Side-chain replacements in a nanobody against a plant MATH domain-containing protein

The nanobody covered a mostly helical surface of its target, a MATH domain-containing protein from Brassicaceae, represented here by a sequence that may be a single domain. Small and nonpolar side chains lay along this surface, bordered by glutamates and an aspartate. All structures and binding effects described here were calculated, and none was measured.

Target sequence: MGLEFRAKNQHLRTACMNVLLSLIETLCQSPQELSEEDLVEADNALAYMKDAGFKVDWLKKKLEEVK

Starting nanobody: DVQLVESGGGLVQAGGSLRVSCAASGRTDSIYAMGWFRQAPGKEREFVAAIRWRSGSTYYADSVKGRFTISRDSAKNTVYLQMNSLKPEDTAVYYCAAVSRGGFFSLLLGENANYWGQGTQVTVSS

Folding the sequences together gives this model.
Amino acid sequence: MGLEFRAKNQHLRTACMNVLLSLIETLCQSPQELSEEDLVEADNALAYMKDAGFKVDWLKKKLEEVK
Amino acid sequence: DVQLVESGGGLVQAGGSLRVSCAASGRTDSIYAMGWFRQAPGKEREFVAAIRWRSGSTYYADSVKGRFTISRDSAKNTVYLQMNSLKPEDTAVYYCAAVSRGGFFSLLLGENANYWGQGTQVTVSS
């Protein structure tokens, strides 16, 4: 899947990067800290980031492995 | 059941510095992260910074990176925002925000938080 980056809003790009960094930290260091509510919210955030042009399939796969 | 009280706002000249604080009380054991938003007159509220309570990891909006520093004192349930190299466009009401587990990604996306303070005015003169 070739997802081209289309987001032009710098604030949106930074917000999505912050979510990515937070999720990476959690999944790599403390995956047990994620509740089911956190996992649903993470899925929704990843979908939002994908629509904004971020390539997030690798992270979505990693999130599924924690479930 | 979580109350947030900001302090430290004021008037400062461009290029100056100011530190704002936010003390949390009530059910503070439910706090997963805290952060700062700001709202200038006629504009929408925007994300400024957040800190994850347990790890201390920090996150910033592009407009404030390198100038603002968020920190915490977990013994006092207090978060700080050190604002350096202030610009007139930093003029806003600064709101403290806190989230419980499940709200953190909404906080980072700049969308919402579970608890809000009443705000403290920061005015940067040119």

Residues are numbered sequentially along each chain, not by an antibody scheme. In the starting model, the nanobody's CDR2 loop met target N18, S22, E25, T26 and E33, while the adjoining framework reached Q10, T14 and N18. CDR3 lay over the target's nonpolar patch, including A15, V19, L23 and A42, and bonded to E33, D38 and E41. Each variant was made from, and compared with, the best design up to that point, called the template. Replacements always refer to the nanobody.

1. Y59→L, in CDR2, lowered predicted affinity. The tyrosine had rested against target N18 and S22 and hydrogen-bonded to E25. Leucine is hydrophobic but has neither the flat ring nor the hydroxyl, which may explain the loss. The variant could not be placed reliably on the target, so its own contacts were unknown.

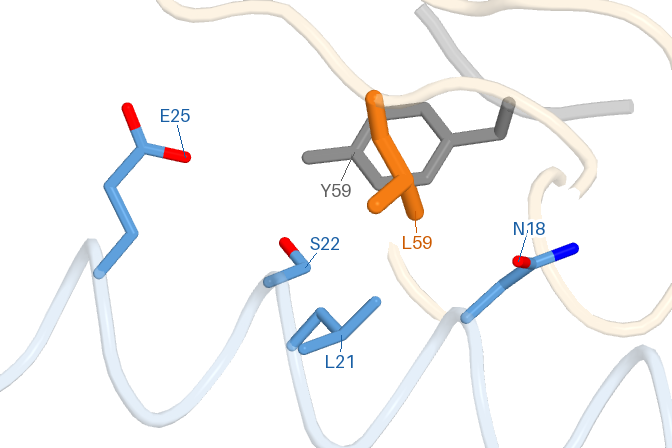
Y59→L near target N18, S22 and E25, with the old side chain in gray, the new one in orange and target residues in blue. These views use one predicted model apiece and draw its polar contacts as dashes; only those that persist from model to model count as bonds in the text.

2. Y59→D was disfavored by the calculation, and its binding position was uncertain. Aspartate offers little surface for packing against target N18 and S22, and would probably bring a negative charge near E25, where tyrosine had donated a hydrogen bond.

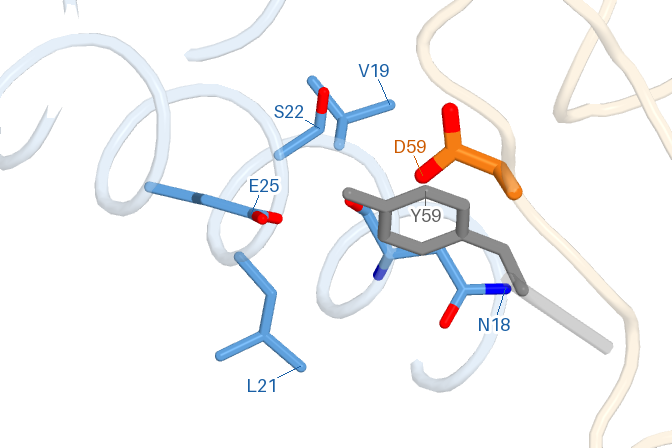
Y59→D with target N18, V19, S22 and E25.

3. L109→Y, in CDR3, was predicted to impair binding. The leucine had packed against target A15, V19 and Y48, and no dependable arrangement emerged with tyrosine. A longer, rigid side chain with a polar tip may have fitted poorly against this nonpolar stretch.

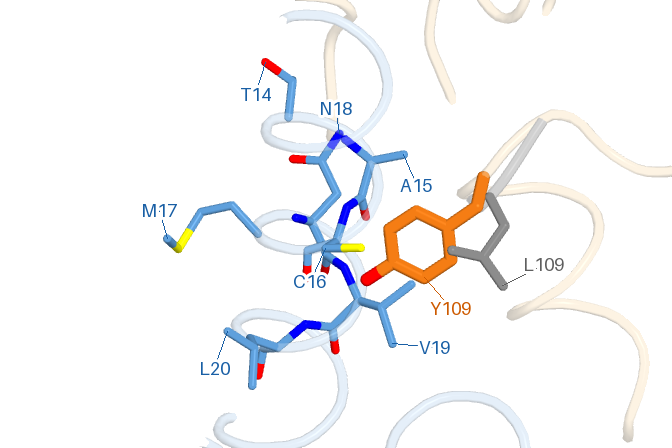
L109→Y overlaid on the template's pose, near target A15, C16 and V19.

4. G103→Y, in CDR3, left predicted affinity about the same. Both residues hydrogen-bonded to target E41 through the backbone. The position evidently had room for a ring, but the ring found no contact of its own, and the replacement was not kept.

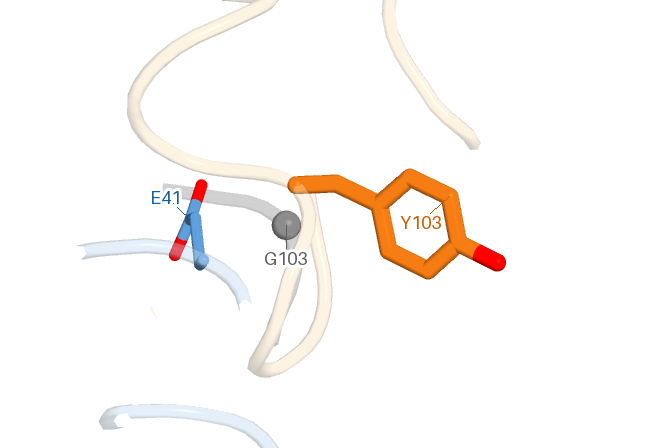
G103→Y beside target E41.

5. Y59→N scored below the template and gave no trustworthy model of the complex. Asparagine can donate a hydrogen bond, but is probably too short to reach target E25 as tyrosine did. With leucine, aspartate and asparagine all disfavored, the position seemed to need ring packing and a far-reaching hydroxyl together.

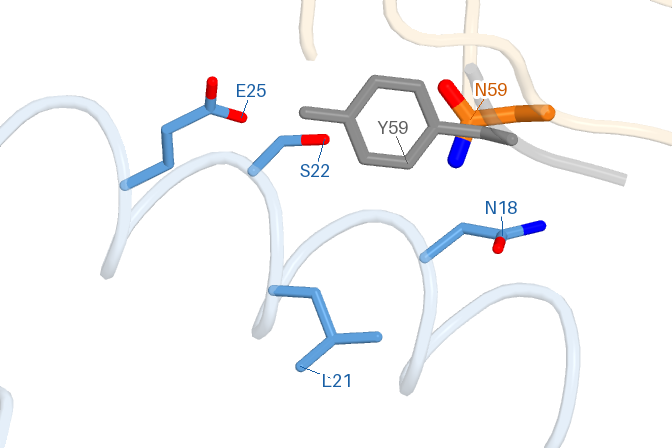
Y59→N with target N18, S22 and E25.

6. With L108→D, in CDR3, predicted affinity fell. The leucine had lain against target V19, whereas the variant's placement was unresolved. Pressing a carboxylate onto a valine would strip away its water without supplying a partner, a plausible reason for the result.

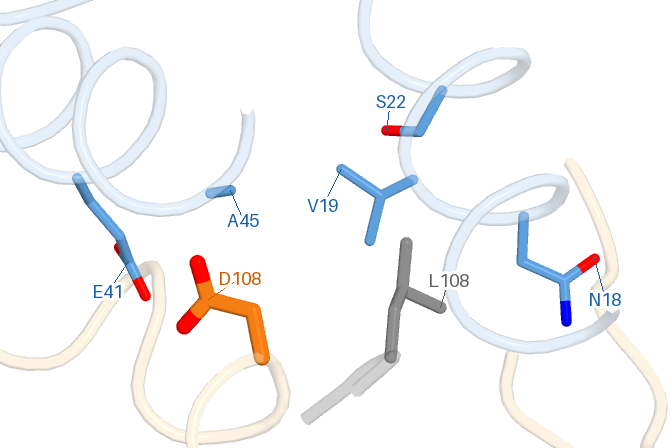
L108→D overlaid on the template's pose, near target N18, V19 and E41.

7. I31→T, in CDR1, made no appreciable difference to the score. Neither isoleucine nor the smaller, more polar threonine touched the target consistently, which fitted a position outside the interface. The starting design remained the template.

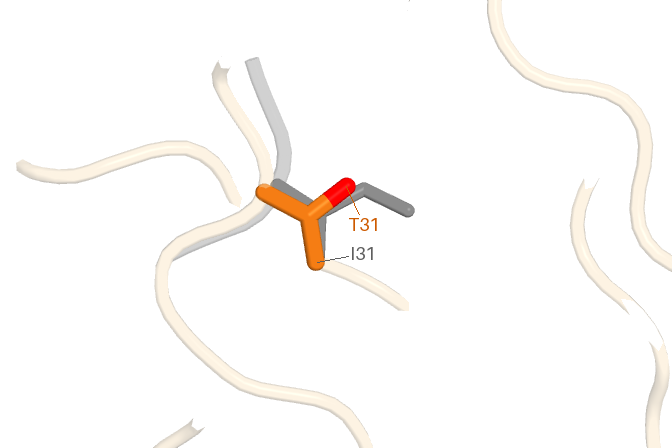
I31→T, with no target residue close enough to be drawn.

8. F105→P, in CDR3, scored level with the template. Phenylalanine had packed on target V19, L23, E41 and A42 and made a backbone hydrogen bond to E41. Proline, which lacks a backbone NH, lost that bond and packed only on E41 and A45. Elsewhere, nanobody R52 gained contacts with target S22 and E25, and nanobody F104 with S22, perhaps making up the difference. Proline was not carried forward.

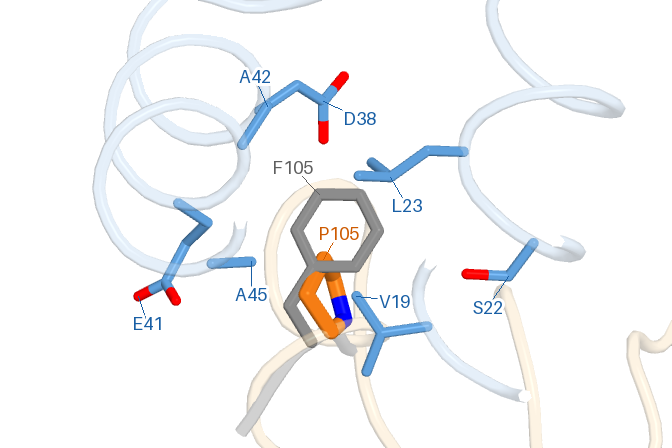
F105→P among target V19, L23, E41, A42 and A45.

9. E111→W, in CDR3, raised predicted affinity. The glutamate had only grazed target Y48, but tryptophan packed against it. The broad indole probably made a better partner for the tyrosine ring, and removing a negative charge may also have helped near an acidic target. This variant became the template.

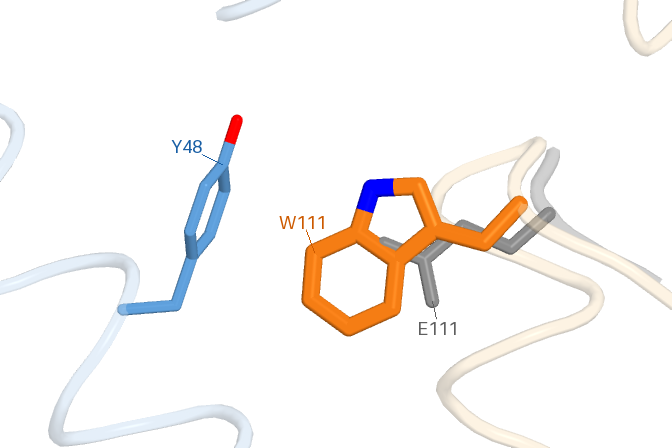
E111→W beside target Y48.

10. G103→N was favored by the calculation and was carried forward. The backbone hydrogen bond to target E41 persisted and nothing new appeared, so the contacts did not explain the gain. Asparagine may have steadied the local turn, since it tolerates backbone shapes otherwise typical of glycine.

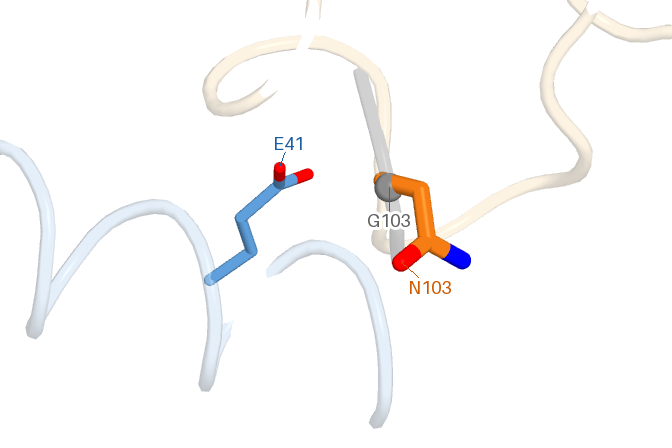
G103→N beside target E41.

11. Predicted affinity was lower with N103→D. The residue kept its own backbone bond to target E41, but two neighboring backbone bonds disappeared, from nanobody G102 to target D38 and from nanobody S106 to E41. Aspartate is nearly the same shape as asparagine, so repulsion from these two acidic target residues was the likely cause.

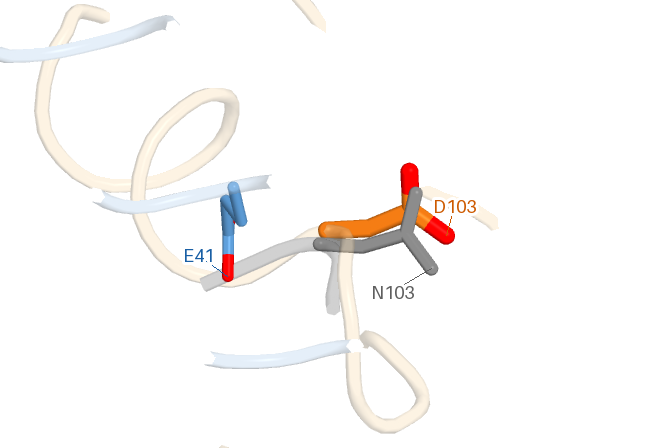
N103→D beside target E41.

12. L108→F scored far below the template. Leucine had packed on target N18 and V19, and phenylalanine touched both of these as well as A15. Nanobody F104 gained a contact with target S22, while nanobody L109 lost one with C16. The contacts did not account for so large a drop, although the ring may have pushed the loop into a poorer fit.

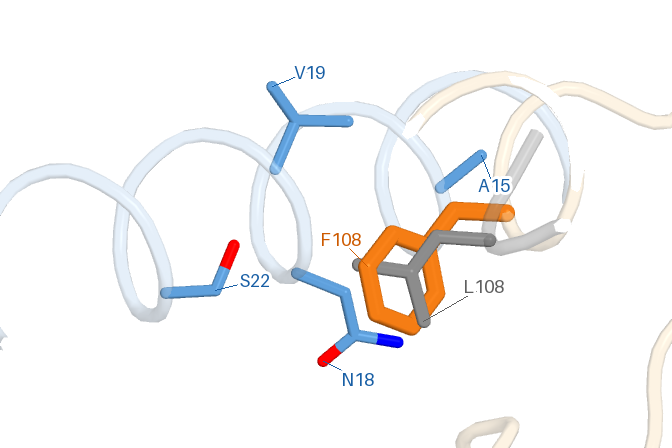
L108→F with target A15, N18, V19 and S22.

13. S106→L, in CDR3, was predicted to impair binding severely. Serine had made a backbone hydrogen bond to target E41, while leucine held no lasting contact. Nanobody R101, G102 and N103 also lost their hydrogen bonds to target E33, D38 and E41, respectively, with only a new contact between R101 and target E37 in return. A bulky nonpolar group beside E41 appeared to unsettle this whole stretch of the loop.

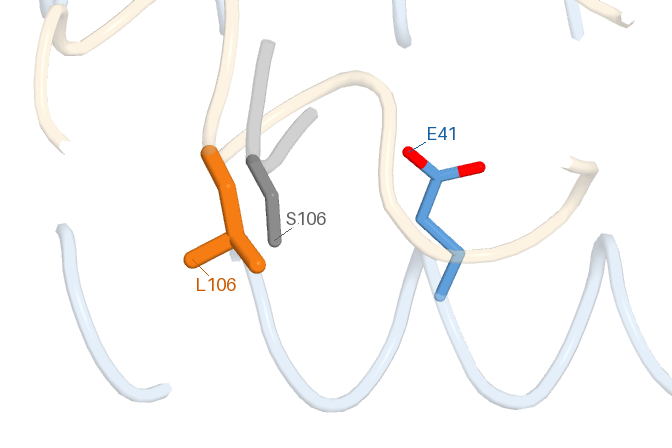
S106→L beside target E41.

14. When N103→G and L108→R were combined, predicted affinity fell sharply. In the template, N103 had bonded to target E41 and L108 had packed on N18 and V19, but the variant had no reliable pose. Returning to glycine undid the gain of variant 10. Glycine had previously been compatible with a defined complex, however, so a long, charged arginine against V19 probably added to the loss.

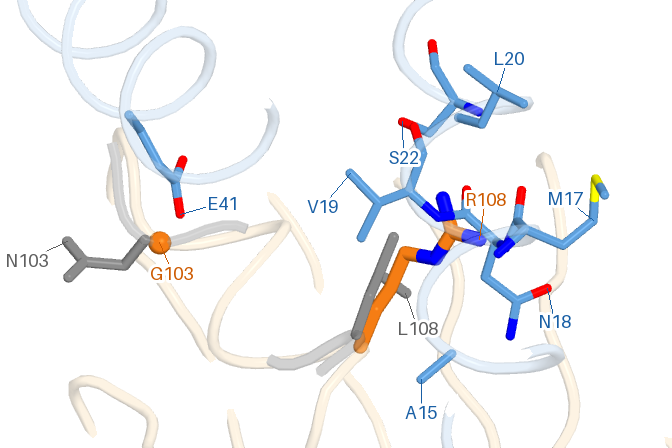
L108→R and N103→G overlaid on the template's pose, near target N18, V19 and E41.

15. R54→G in CDR2 together with G102→S in CDR3 was strongly disfavored by the calculation. Position 54 had no stable target contact in either this template or the variant, although the arginine had paired with target E33 in the starting model. G102 had made a backbone bond to target D38, whereas serine merely brushed E37, D38 and E41. The loop may have needed glycine to approach so closely, but the two replacements were not tested separately.

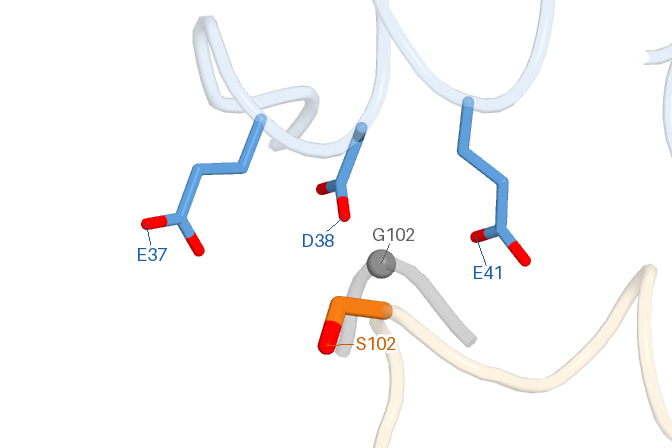
G102→S near target E37, D38 and E41.

16. The pair I31→T and F105→L scored above the template and replaced it. Position 31 still made no regular contact. Leucine preserved phenylalanine's packing on target V19, L23, E41, A42 and A45, along with the backbone bond to E41. Nanobody framework residue D62 gained packing and a hydrogen bond with target H11, while nanobody L109 lost contact with target C16. Since I31→T alone had been neutral on an earlier template, an easier fit of leucine in the patch was a reasonable inference, though F105→L was never isolated.

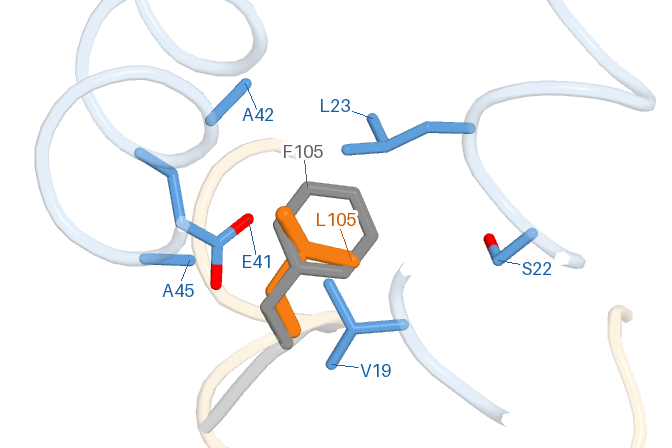
F105→L among target V19, L23, E41, A42 and A45.

17. Predicted affinity was essentially unchanged by R101→N, in CDR3. Arginine had formed a salt bridge with target D38 and a hydrogen bond to the backbone of E33. Asparagine instead packed on S35 and D38 and hydrogen-bonded to D38, while nanobody D62 lost its packing on target H11. A neutral hydrogen-bond donor thus seemed adequate here. The template kept arginine.

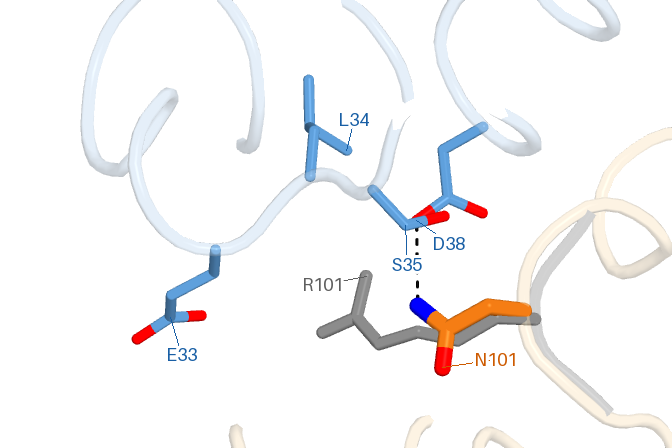
R101→N with target E33, S35 and D38.

18. L108→I gave a much lower predicted affinity. Leucine had packed on target N18 and V19, and the isoleucine variant could not be positioned with confidence. The two residues match in size and hydrophobicity, but isoleucine branches closer to the backbone. Taken with the aspartate, phenylalanine and arginine results, this suggested that the site depended on leucine's particular shape.

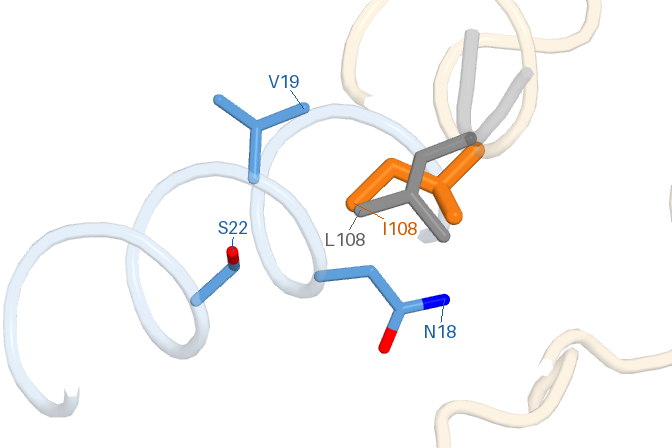
L108→I with target N18, V19 and S22.

19. S106→N neither raised nor lowered the score noticeably, and was not adopted. In this template, serine bonded to target E41 through both backbone and side chain. Asparagine kept only the backbone bond, and nanobody D62 lost its contacts with target H11. Set beside the leucine variant, this suggested that a compact polar residue preserving the backbone bond mattered more than the hydroxyl itself.

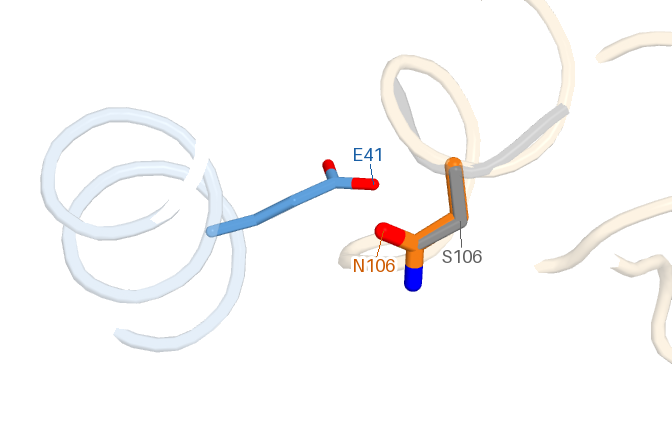
S106→N beside target E41.

The best design overall was variant 16, which carried I31→T, G103→N, F105→L and E111→W. Its predicted affinity was far higher than that of the starting nanobody, and its interface was modelled with confidence.

Final nanobody: DVQLVESGGGLVQAGGSLRVSCAASGRTDSTYAMGWFRQAPGKEREFVAAIRWRSGSTYYADSVKGRFTISRDSAKNTVYLQMNSLKPEDTAVYYCAAVSRGNFLSLLLGWNANYWGQGTQVTVSS

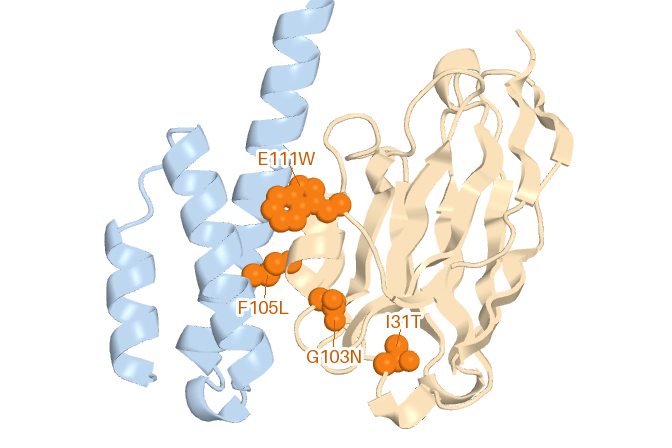
The final complex, with the target in pale blue, the nanobody in pale orange and side chains that differ from the start as orange spheres.

On the target's nonpolar patch, the predictions favored closely fitting leucines: nanobody L105 over target V19, L23, A42 and A45, L108 against N18 and V19, and L109 against A15 and V19. Position 108 accepted none of the alternatives tried, and tyrosine was disfavored at 109, whereas 105 was more forgiving. Aromatic side chains were favored at two sites, with nanobody W111 against target Y48 and nanobody Y59 spanning target N18, S22 and E25.

Along the acidic edge, the predictions favored hydrogen-bond donors, especially the backbone of nanobody residues 102 to 106 facing target D38 and E41. That stretch did best with asparagine at 103 and serine or asparagine at 106, and glycine remained the cautious choice at 102. Either arginine or asparagine served at 101. Nanobody R52, R54 and S57 supplied further partners for target E25, T26 and E33, and framework Y60 and D62 met the target between Q10 and N18, though none of these five was tested alone. The changes to avoid, by these calculations, were a negative charge near the target's carboxylates, a bulky nonpolar residue at 106, loss of the tyrosine at 59, and added charge or altered shape at 108.